The antibody covered a patch of helices and adjoining loops on a bacterial HTH merR-type domain-containing protein. This surface combined aromatic and methionine side chains with several arginines, and a short loop between two of its helices lay against the antibody's third heavy-chain loop.

Target sequence: MHVQNYTPGEILEKVGKGLNRDKLAYFVREGYLQPQKVQRGGQVYKYYLESDLWILDRAMMYMEKYQTRPRAAFERARQEFQQTELKLE

Starting Fv: VH: EVQLVESGGDLVKPGGSLKLSCAASGFRFSFYGMSWVRQTPDKRLEWVATIGWWIGSTYYPDSVKGRFTISRDNAKNTLYLQMSSLKSEDSAMYYCARDSDDADFALAYWGQGTLVTVSA VL: DIVMTQSPSSLTVTAGEKVTMSCTSSQSLYLDFFRKNALTWYQQKPGQPPKVLIYWASTRASGVPDRFTGSGSGTDFTLTISSVQAEDLAVYYCQNWANNKYTFGGGTKLELK

In silico complex, binder last:
């Protein structure tokens, strides 16, 4: 498997100050992040891709640096990710 | 329904101190930046303080920096403004205001205000 | 610090008239990160707190009638009411955000004859 998947706990460990479980859940509820959902043994688990981590890290930096609300921060981060991805193709 | 209810306004003497409170309800308090804005008797609006939601950064205009302290208690859904070294020019109606959801740097919801009068 | 100047300080008009008021700033309000101007218009009716009408200079807030139009960029901004109605009697304030500070204009009071 070439793609690194992260649990919610791993995301919280990898990203800097300001993020907690409530804020991460908020971003998912509002649609700013759309983790993969996998059902196992009657439970639903959430996994994040490397691209989700990249976008989240940039959005958090923008929210801190520019005092923006999440929508503007995530929109900018996704736009930048798409531009970076197009250059690599 | 979003509600913001200010309290603690009073008559105080110059040099005195006062602590204002803003009780918030109808939304997830911890997900929004909060501000204090005052309106002087001549109806001019003046921003007084902001506290962020992300890491709790605080911001003040020079006119109150060092004299006023904004704080929040997310467990009690309450915003505070501690005022000290009060001057007559601090007399105003003090509003508590909440960030918008998507309109960055617009204050979407305001309380009804609490009156502060600084007079000798 | 940024200085916000609103003109005129007051207007008296007849219902149905077009009204234009201006807001100017001492520095550009264009924010590179957002590619937009950080200029908000508020309406304050008697006995009420301010209410957002327009944000990002020209975007109407939810529930605001089409007769309200914000325009301008950089340092010069205009609020237009295409046909004033009785419920539009208020003081209108512009507000910017720059350098982690909010600044309000002095307001324009709108009255009907």
């Amino acid at each position: 498997m070439h793609v690194q998947n992260y649990t919610p706990g791993e995301i919280l460990e990898k990203v800097g100050k300001g993020l907690n479980r409530d804020k991460l859940a908020y971003f998912v509820r509002e649609g700013y992040l759309q983790p993969q959902k996998v059902q196992r043994g009657g439970q639903v688990y959430k996994y994040y891709l490397e691209s989700d981590l990249w976008i989240l890290d940039r959005a958090m930096m923008y929210m801190e640096k520019y005092q923006t609300r999440p929508r503007a921060a995530f929109e900018r981060a996704r736009q930048e990710f798409q531009q970076t991805e197009l250059k690599l193709e | 329904e979003v509600q913001l209810v200010e309290s603690g306004g009073d008559l105080v003497k110059p040099g005195g101190s006062l602590k204002l409170s803003c009780a918030a309800s109808g939304f997830r308090f911890s997900f929004y930046g909060m501000s204090w804005v005052r309106q002087t008797p001549d109806k001019r609006l003046e921003w007084v303080a902001t506290i962020g939601w992300w890491i709790g950064s605080t911001y003040y205009p020079d006119s109150v920096k060092g004299r006023f302290t904004i704080s929040r208690d997310n467990a009690k859904n309450t915003l505070y403004l501690q005022m000290s070294s009060l001057k007559s020019e601090d007399s105003a109606m003090y509003y508590c205001a909440r960030d918008s959801d998507d309109a960055d740097f617009a204050l979407a919801y305001w309380g009804q205000g609490t009156l502060v009068t600084v007079s000798a | 610090d940024i200085v916000m100047t609103q003109s005129p300080s007051s207007l008296t008009v007849t219902a149905g008239e077009k009204v234009t008021m201006s807001c100017t700033s001492s520095q550009s309000l264009y924010l590179d990160f957002f590619r937009k101007n950080a200029l908000t218009w508020y309406q304050q009716k008697p006995g009420q707190p301010p209410k957002v009408l327009i944000y990002w200079a020209s975007t109407r807030a939810s529930g605001v009638p089409d007769r309200f139009t914000g325009s301008g960029s950089g340092t010069d901004f205009t609020l237009t009411i295409s046909s004033v109605q009785a419920e539009d009697l208020a003081v209108y304030y512009c507000q910017n955000w720059a350098n982690n500070k909010y600044t309000f204009g002095g307001g324009t009071k709108l009255e009907l004859k």

All structures and mutation effects here were computed, with none measured in the lab. Numbering runs sequentially along each chain, and antibody residues carry the label VH or VL. Each design was built on the best one so far, called the template.

## Design 1: VH F105Y

VH F105Y was strongly disfavored by the calculation. VH Phe105, in CDR-H3, had rested against target Gln67 in the short loop. Tyrosine added only a hydroxyl, yet the antibody could no longer be placed reliably, perhaps because the site had no room or partner for a polar tip.

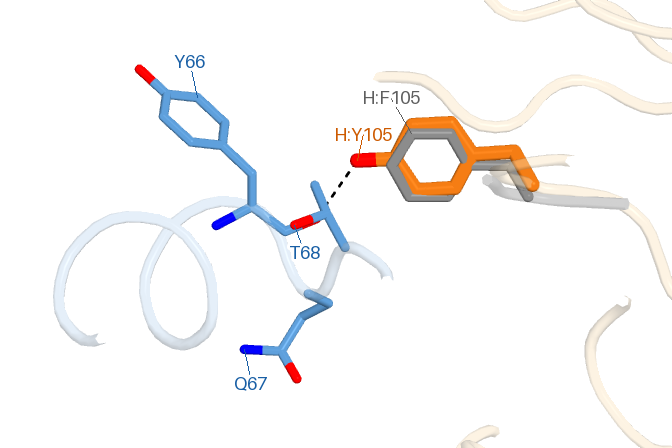
VH F105Y, with the old side chain in gray, the new one in orange, and target Tyr66, Gln67 and Thr68 in blue. Only one of the repeated predictions is pictured each time, with dashes for its possible hydrogen bonds; the discussion ignores those that don't recur across predictions.

## Design 2: VH D104I

The predicted effect of VH D104I was negative. This CDR-H3 aspartate had nestled against the short loop, hydrogen bonding to target Thr68 and the backbone of target Arg69. An isoleucine side chain can make neither bond, which may be why no dependable binding geometry emerged.

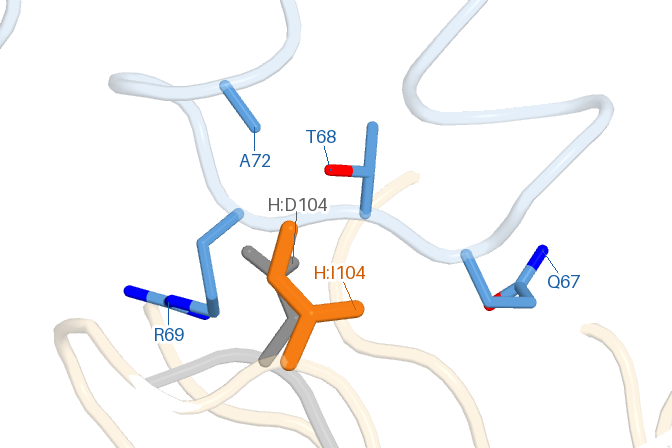
VH D104I beside target Gln67, Thr68, Arg69 and Ala72.

## Design 3: VH I55K

VH I55K, in CDR-H2, was predicted to be neutral. The isoleucine had leaned on target Glu64, and lysine kept that contact while adding a salt bridge. The cost of drawing two charges out of water may have cancelled their attraction. The template kept isoleucine.

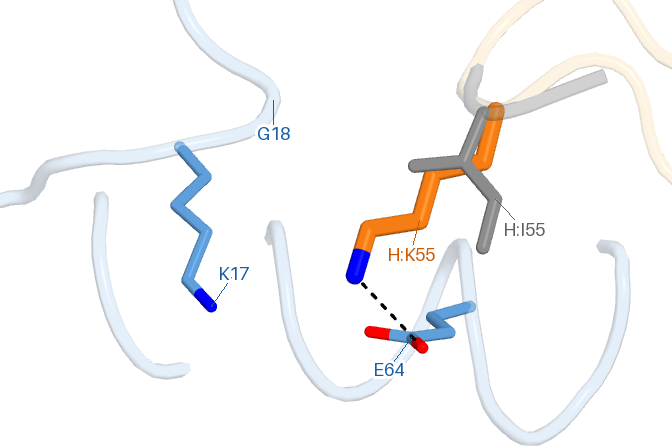
VH I55K with target Lys17, Gly18 and Glu64.

## Design 4: VH D102P

With VH D102P, the modelled interaction got much weaker. The CDR-H3 aspartate had lain against target Arg71 and formed a salt bridge with it, whereas the variant had no well-defined placement. Proline removes the charge and restricts the backbone, and either could have contributed.

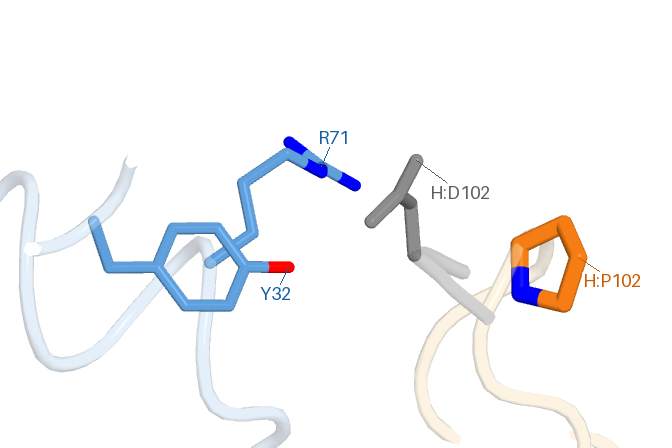
VH D102P near target Tyr32 and Arg71.

## Design 5: VH R28N

VH R28N was predicted to be harmless but offered no gain, so it was not kept. VH Arg28, in CDR-H1, had sat close to another positive charge, target Arg29. Asparagine made no persistent contact, suggesting that merely removing the like charge was worth little.

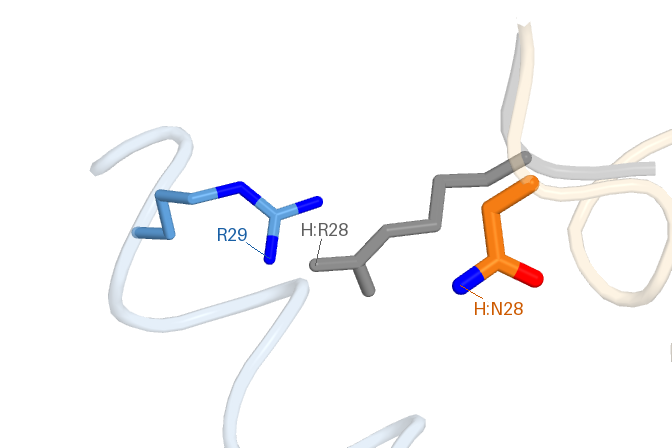
VH R28N opposite target Arg29.

## Design 6: VH D101W

VH D101W was predicted to be highly deleterious. This CDR-H3 residue had hydrogen bonded to target Arg69 through its own backbone, which tryptophan could in principle also do. The new complex was too uncertain to show what changed, but a bulky, uncharged ring may have fitted poorly beside the arginine.

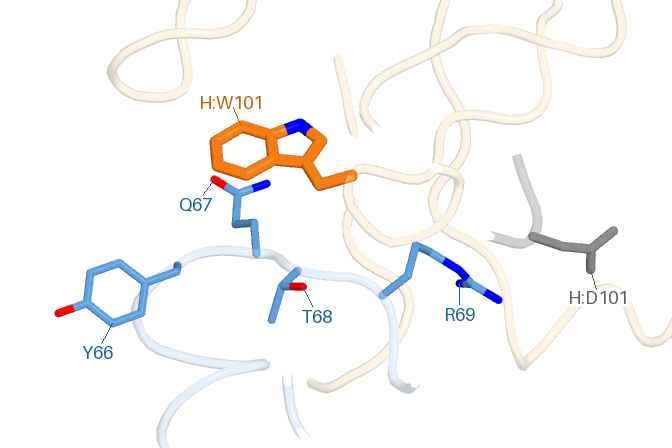
VH D101W laid onto the template's pose, with target Tyr66, Gln67, Thr68 and Arg69.

## Design 7: VH D102E

The calculation disfavored VH D102E. Glutamate preserved the charge but lost the salt bridge to target Arg71 and found no lasting contact of its own. VH Asp99 and VH Asp101 gained salt bridges to target Arg69, apparently without making up the loss. Side-chain length seemed to matter here as well as charge.

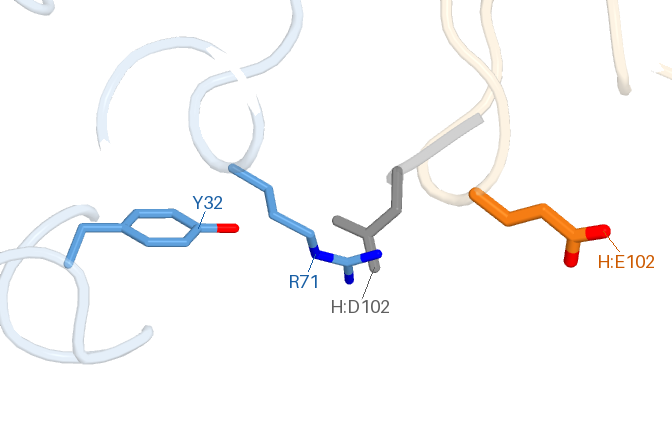
VH D102E alongside target Tyr32 and Arg71.

## Design 8: VH W53R

VH W53R had a strongly negative predicted effect. The CDR-H2 tryptophan had fitted against target Lys23, Phe27 and Pro70, and with arginine the antibody's position became uncertain. A flexible positive side chain was probably a poor substitute for a broad ring on this partly nonpolar surface, especially next to a lysine.

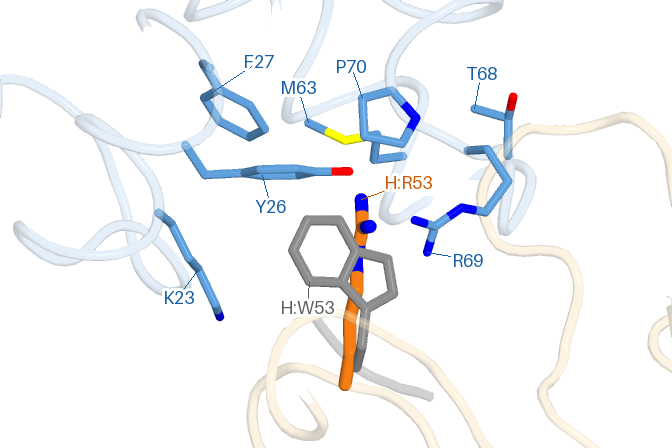
VH W53R superimposed on the template's pose, among target residues including Lys23, Tyr26, Phe27 and Pro70.

## Design 9: VH D104N

VH D104N was predicted to be very harmful. Asparagine is nearly the same shape as aspartate and can still hydrogen bond, yet it gave no trustworthy complex. The original bonds to target Thr68 and the Arg69 backbone may therefore have depended on a charged carboxylate with two acceptor oxygens.

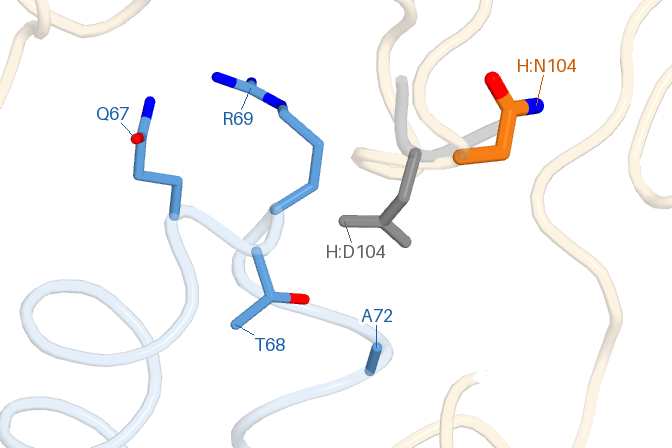
VH D104N overlaid on the template's pose, beside target Gln67, Thr68, Arg69 and Ala72.

## Design 10: VL N100D

VL N100D, in CDR-L3, made the modelled interaction far weaker. The asparagine had only grazed target Gln67, and the variant could not be positioned with confidence. So light a contact did not explain so large an effect.

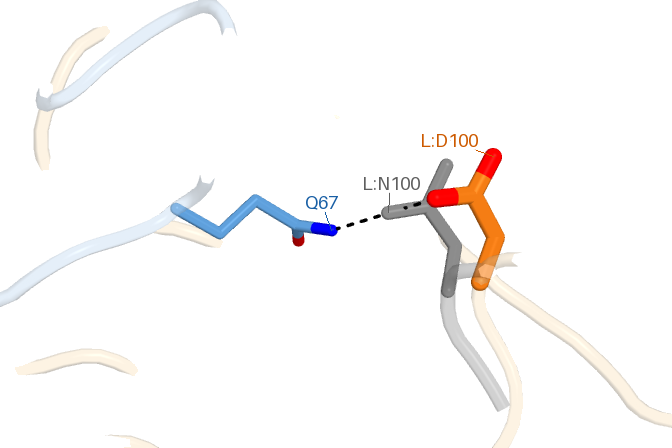
VL N100D next to target Gln67.

## Design 11: VH W53Q

VH W53Q was heavily disfavored by the calculation. No reliable arrangement replaced the tryptophan's contacts with target Lys23, Phe27 and Pro70. Since neutral glutamine fared badly just as arginine had, loss of the large aromatic surface was a likelier common cause than charge repulsion.

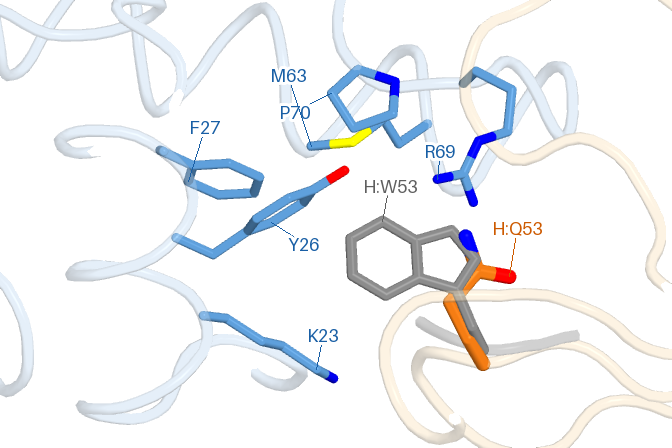
VH W53Q placed on the template's pose, with target residues including Lys23, Phe27, Met63 and Pro70.

## Design 12: VH W54I

VH W54I was predicted to be beneficial, and this design became the template. The CDR-H2 tryptophan had spread across target Gly18, Leu19, Lys23, Phe27, Met60, Met63 and Glu64, with a backbone hydrogen bond to Lys23. Isoleucine touched only target Lys23, Met60 and Met63, while nearby VH Ser57 gained a hydrogen bond to target Glu64.

A compact hydrophobic side chain may have suited the two methionines and let the loop settle more comfortably. Touching more of the target had not meant a better predicted fit.

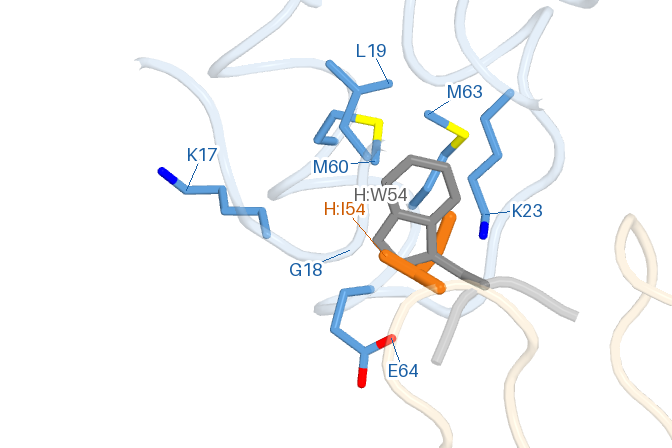
VH W54I among target residues including Lys23, Met60, Met63 and Glu64.

## Design 13: VH D104M

On the new template, VH D104M had a negative predicted effect. Methionine lay against target Thr68 and Ala72 but lacked the aspartate's hydrogen bonds. Elsewhere, VH Ser100 lost its backbone bond to target Arg69, and packing was lost between VH Phe31 and target Lys23 and between VH Tyr59 and target Gln67.

VH Asp101 gained a salt bridge to target Arg69, and VL Trp97 met target Gln67, but these evidently did not compensate. As with isoleucine and asparagine, the missing carboxylate seemed the likely problem.

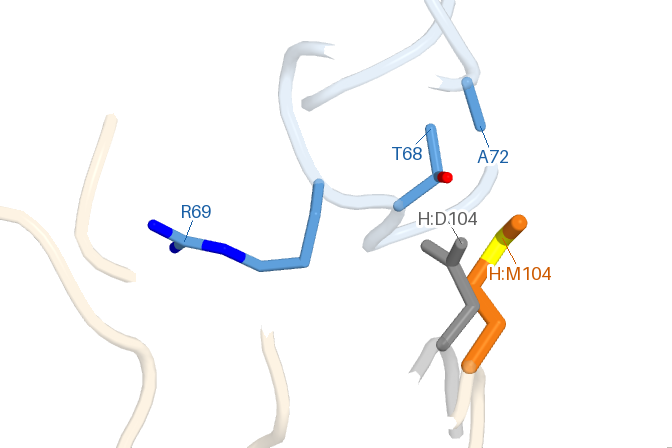
VH D104M against target Thr68, Arg69 and Ala72.

## Design 14: VH R28D

The calculation favored VH R28D, which joined VH W54I in the template. In the preceding template, VH Arg28 had formed a salt bridge with target Asp22 while still sitting near target Arg29. Aspartate gave up that bridge and paired with Arg29 instead, turning a likely repulsion into an attraction. Asparagine's neutral result, although on an earlier template, suggested that the opposite charge was what helped.

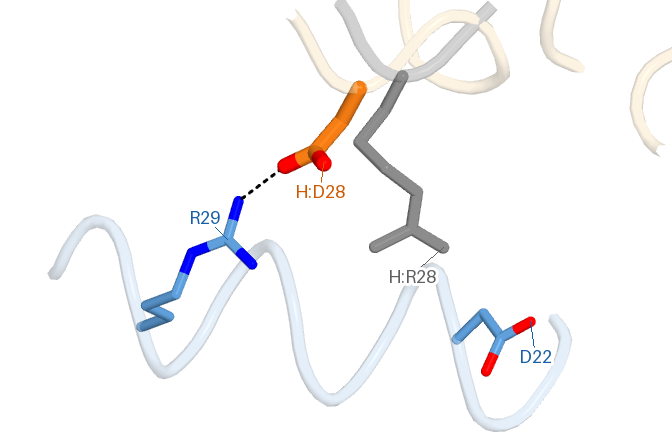
VH R28D with target Asp22 and Arg29.

## Design 15: VH D102H

VH D102H was predicted to be harmful and was not carried forward. Histidine still rested on target Arg71, but a hydrogen bond replaced the salt bridge, and VH Ser100 lost its backbone bond to target Arg69. Together with proline and glutamate, this pointed to a preference for a side chain both short and negative.

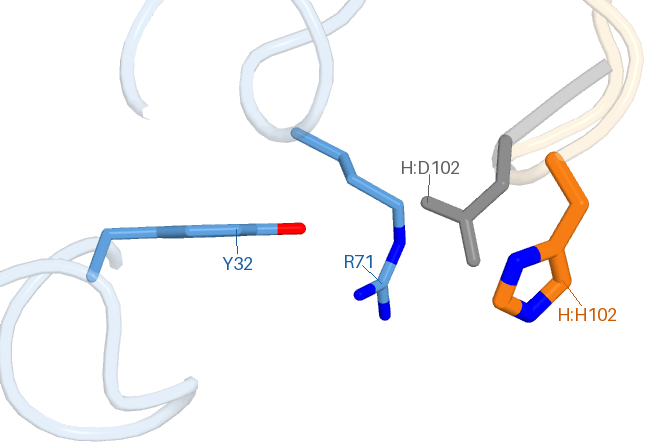
VH D102H beside target Tyr32 and Arg71.

## The final design and what the target wants

The best design combined VH R28D/W54I. Its modelled interaction was much stronger than that of the starting antibody, although the interface was predicted with only moderate confidence.

Final Fv: VH: EVQLVESGGDLVKPGGSLKLSCAASGFDFSFYGMSWVRQTPDKRLEWVATIGWIIGSTYYPDSVKGRFTISRDNAKNTLYLQMSSLKSEDSAMYYCARDSDDADFALAYWGQGTLVTVSA VL: DIVMTQSPSSLTVTAGEKVTMSCTSSQSLYLDFFRKNALTWYQQKPGQPPKVLIYWASTRASGVPDRFTGSGSGTDFTLTISSVQAEDLAVYYCQNWANNKYTFGGGTKLELK

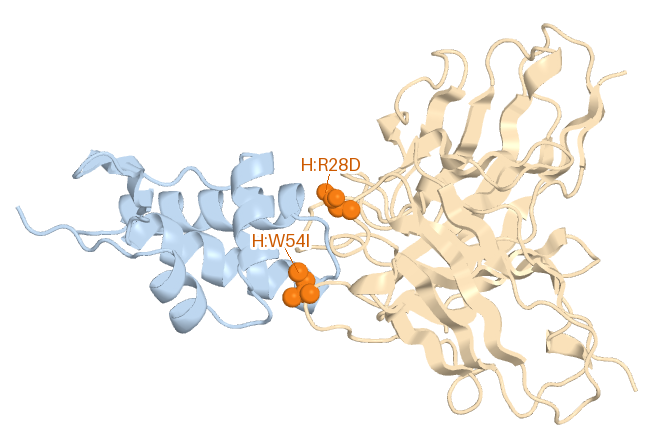
The whole final complex, with the target in pale blue, the antibody in pale orange and the VH R28D/W54I side chains as orange spheres.

Along the target's short loop and nearby arginines, the predictions favored precisely placed aspartates: VH Asp104 bonding to target Thr68 and the Arg69 backbone, VH Asp102 paired with target Arg71, and VH Asp28 paired with target Arg29. On the nonpolar patch, they favored a broad aromatic ring at VH 53, against target Phe27 and Pro70, and a smaller hydrophobic side chain at VH 54, against target Met60 and Met63. VH Phe31, VH Tyr32, VH Tyr59, VL Phe33 and VL Phe34 supplied further aromatic contacts, but were never varied.

The predictions argued against polar replacements for VH Trp53 and against tryptophan in place of VH Asp101, and they gave no reward for an extra salt bridge at VH 55. They also disfavored the seemingly mild VH D102E, VH D104N, VH F105Y and VL N100D. Around this target's short loop, the favored course was to preserve the existing side chains' exact length, shape and charge.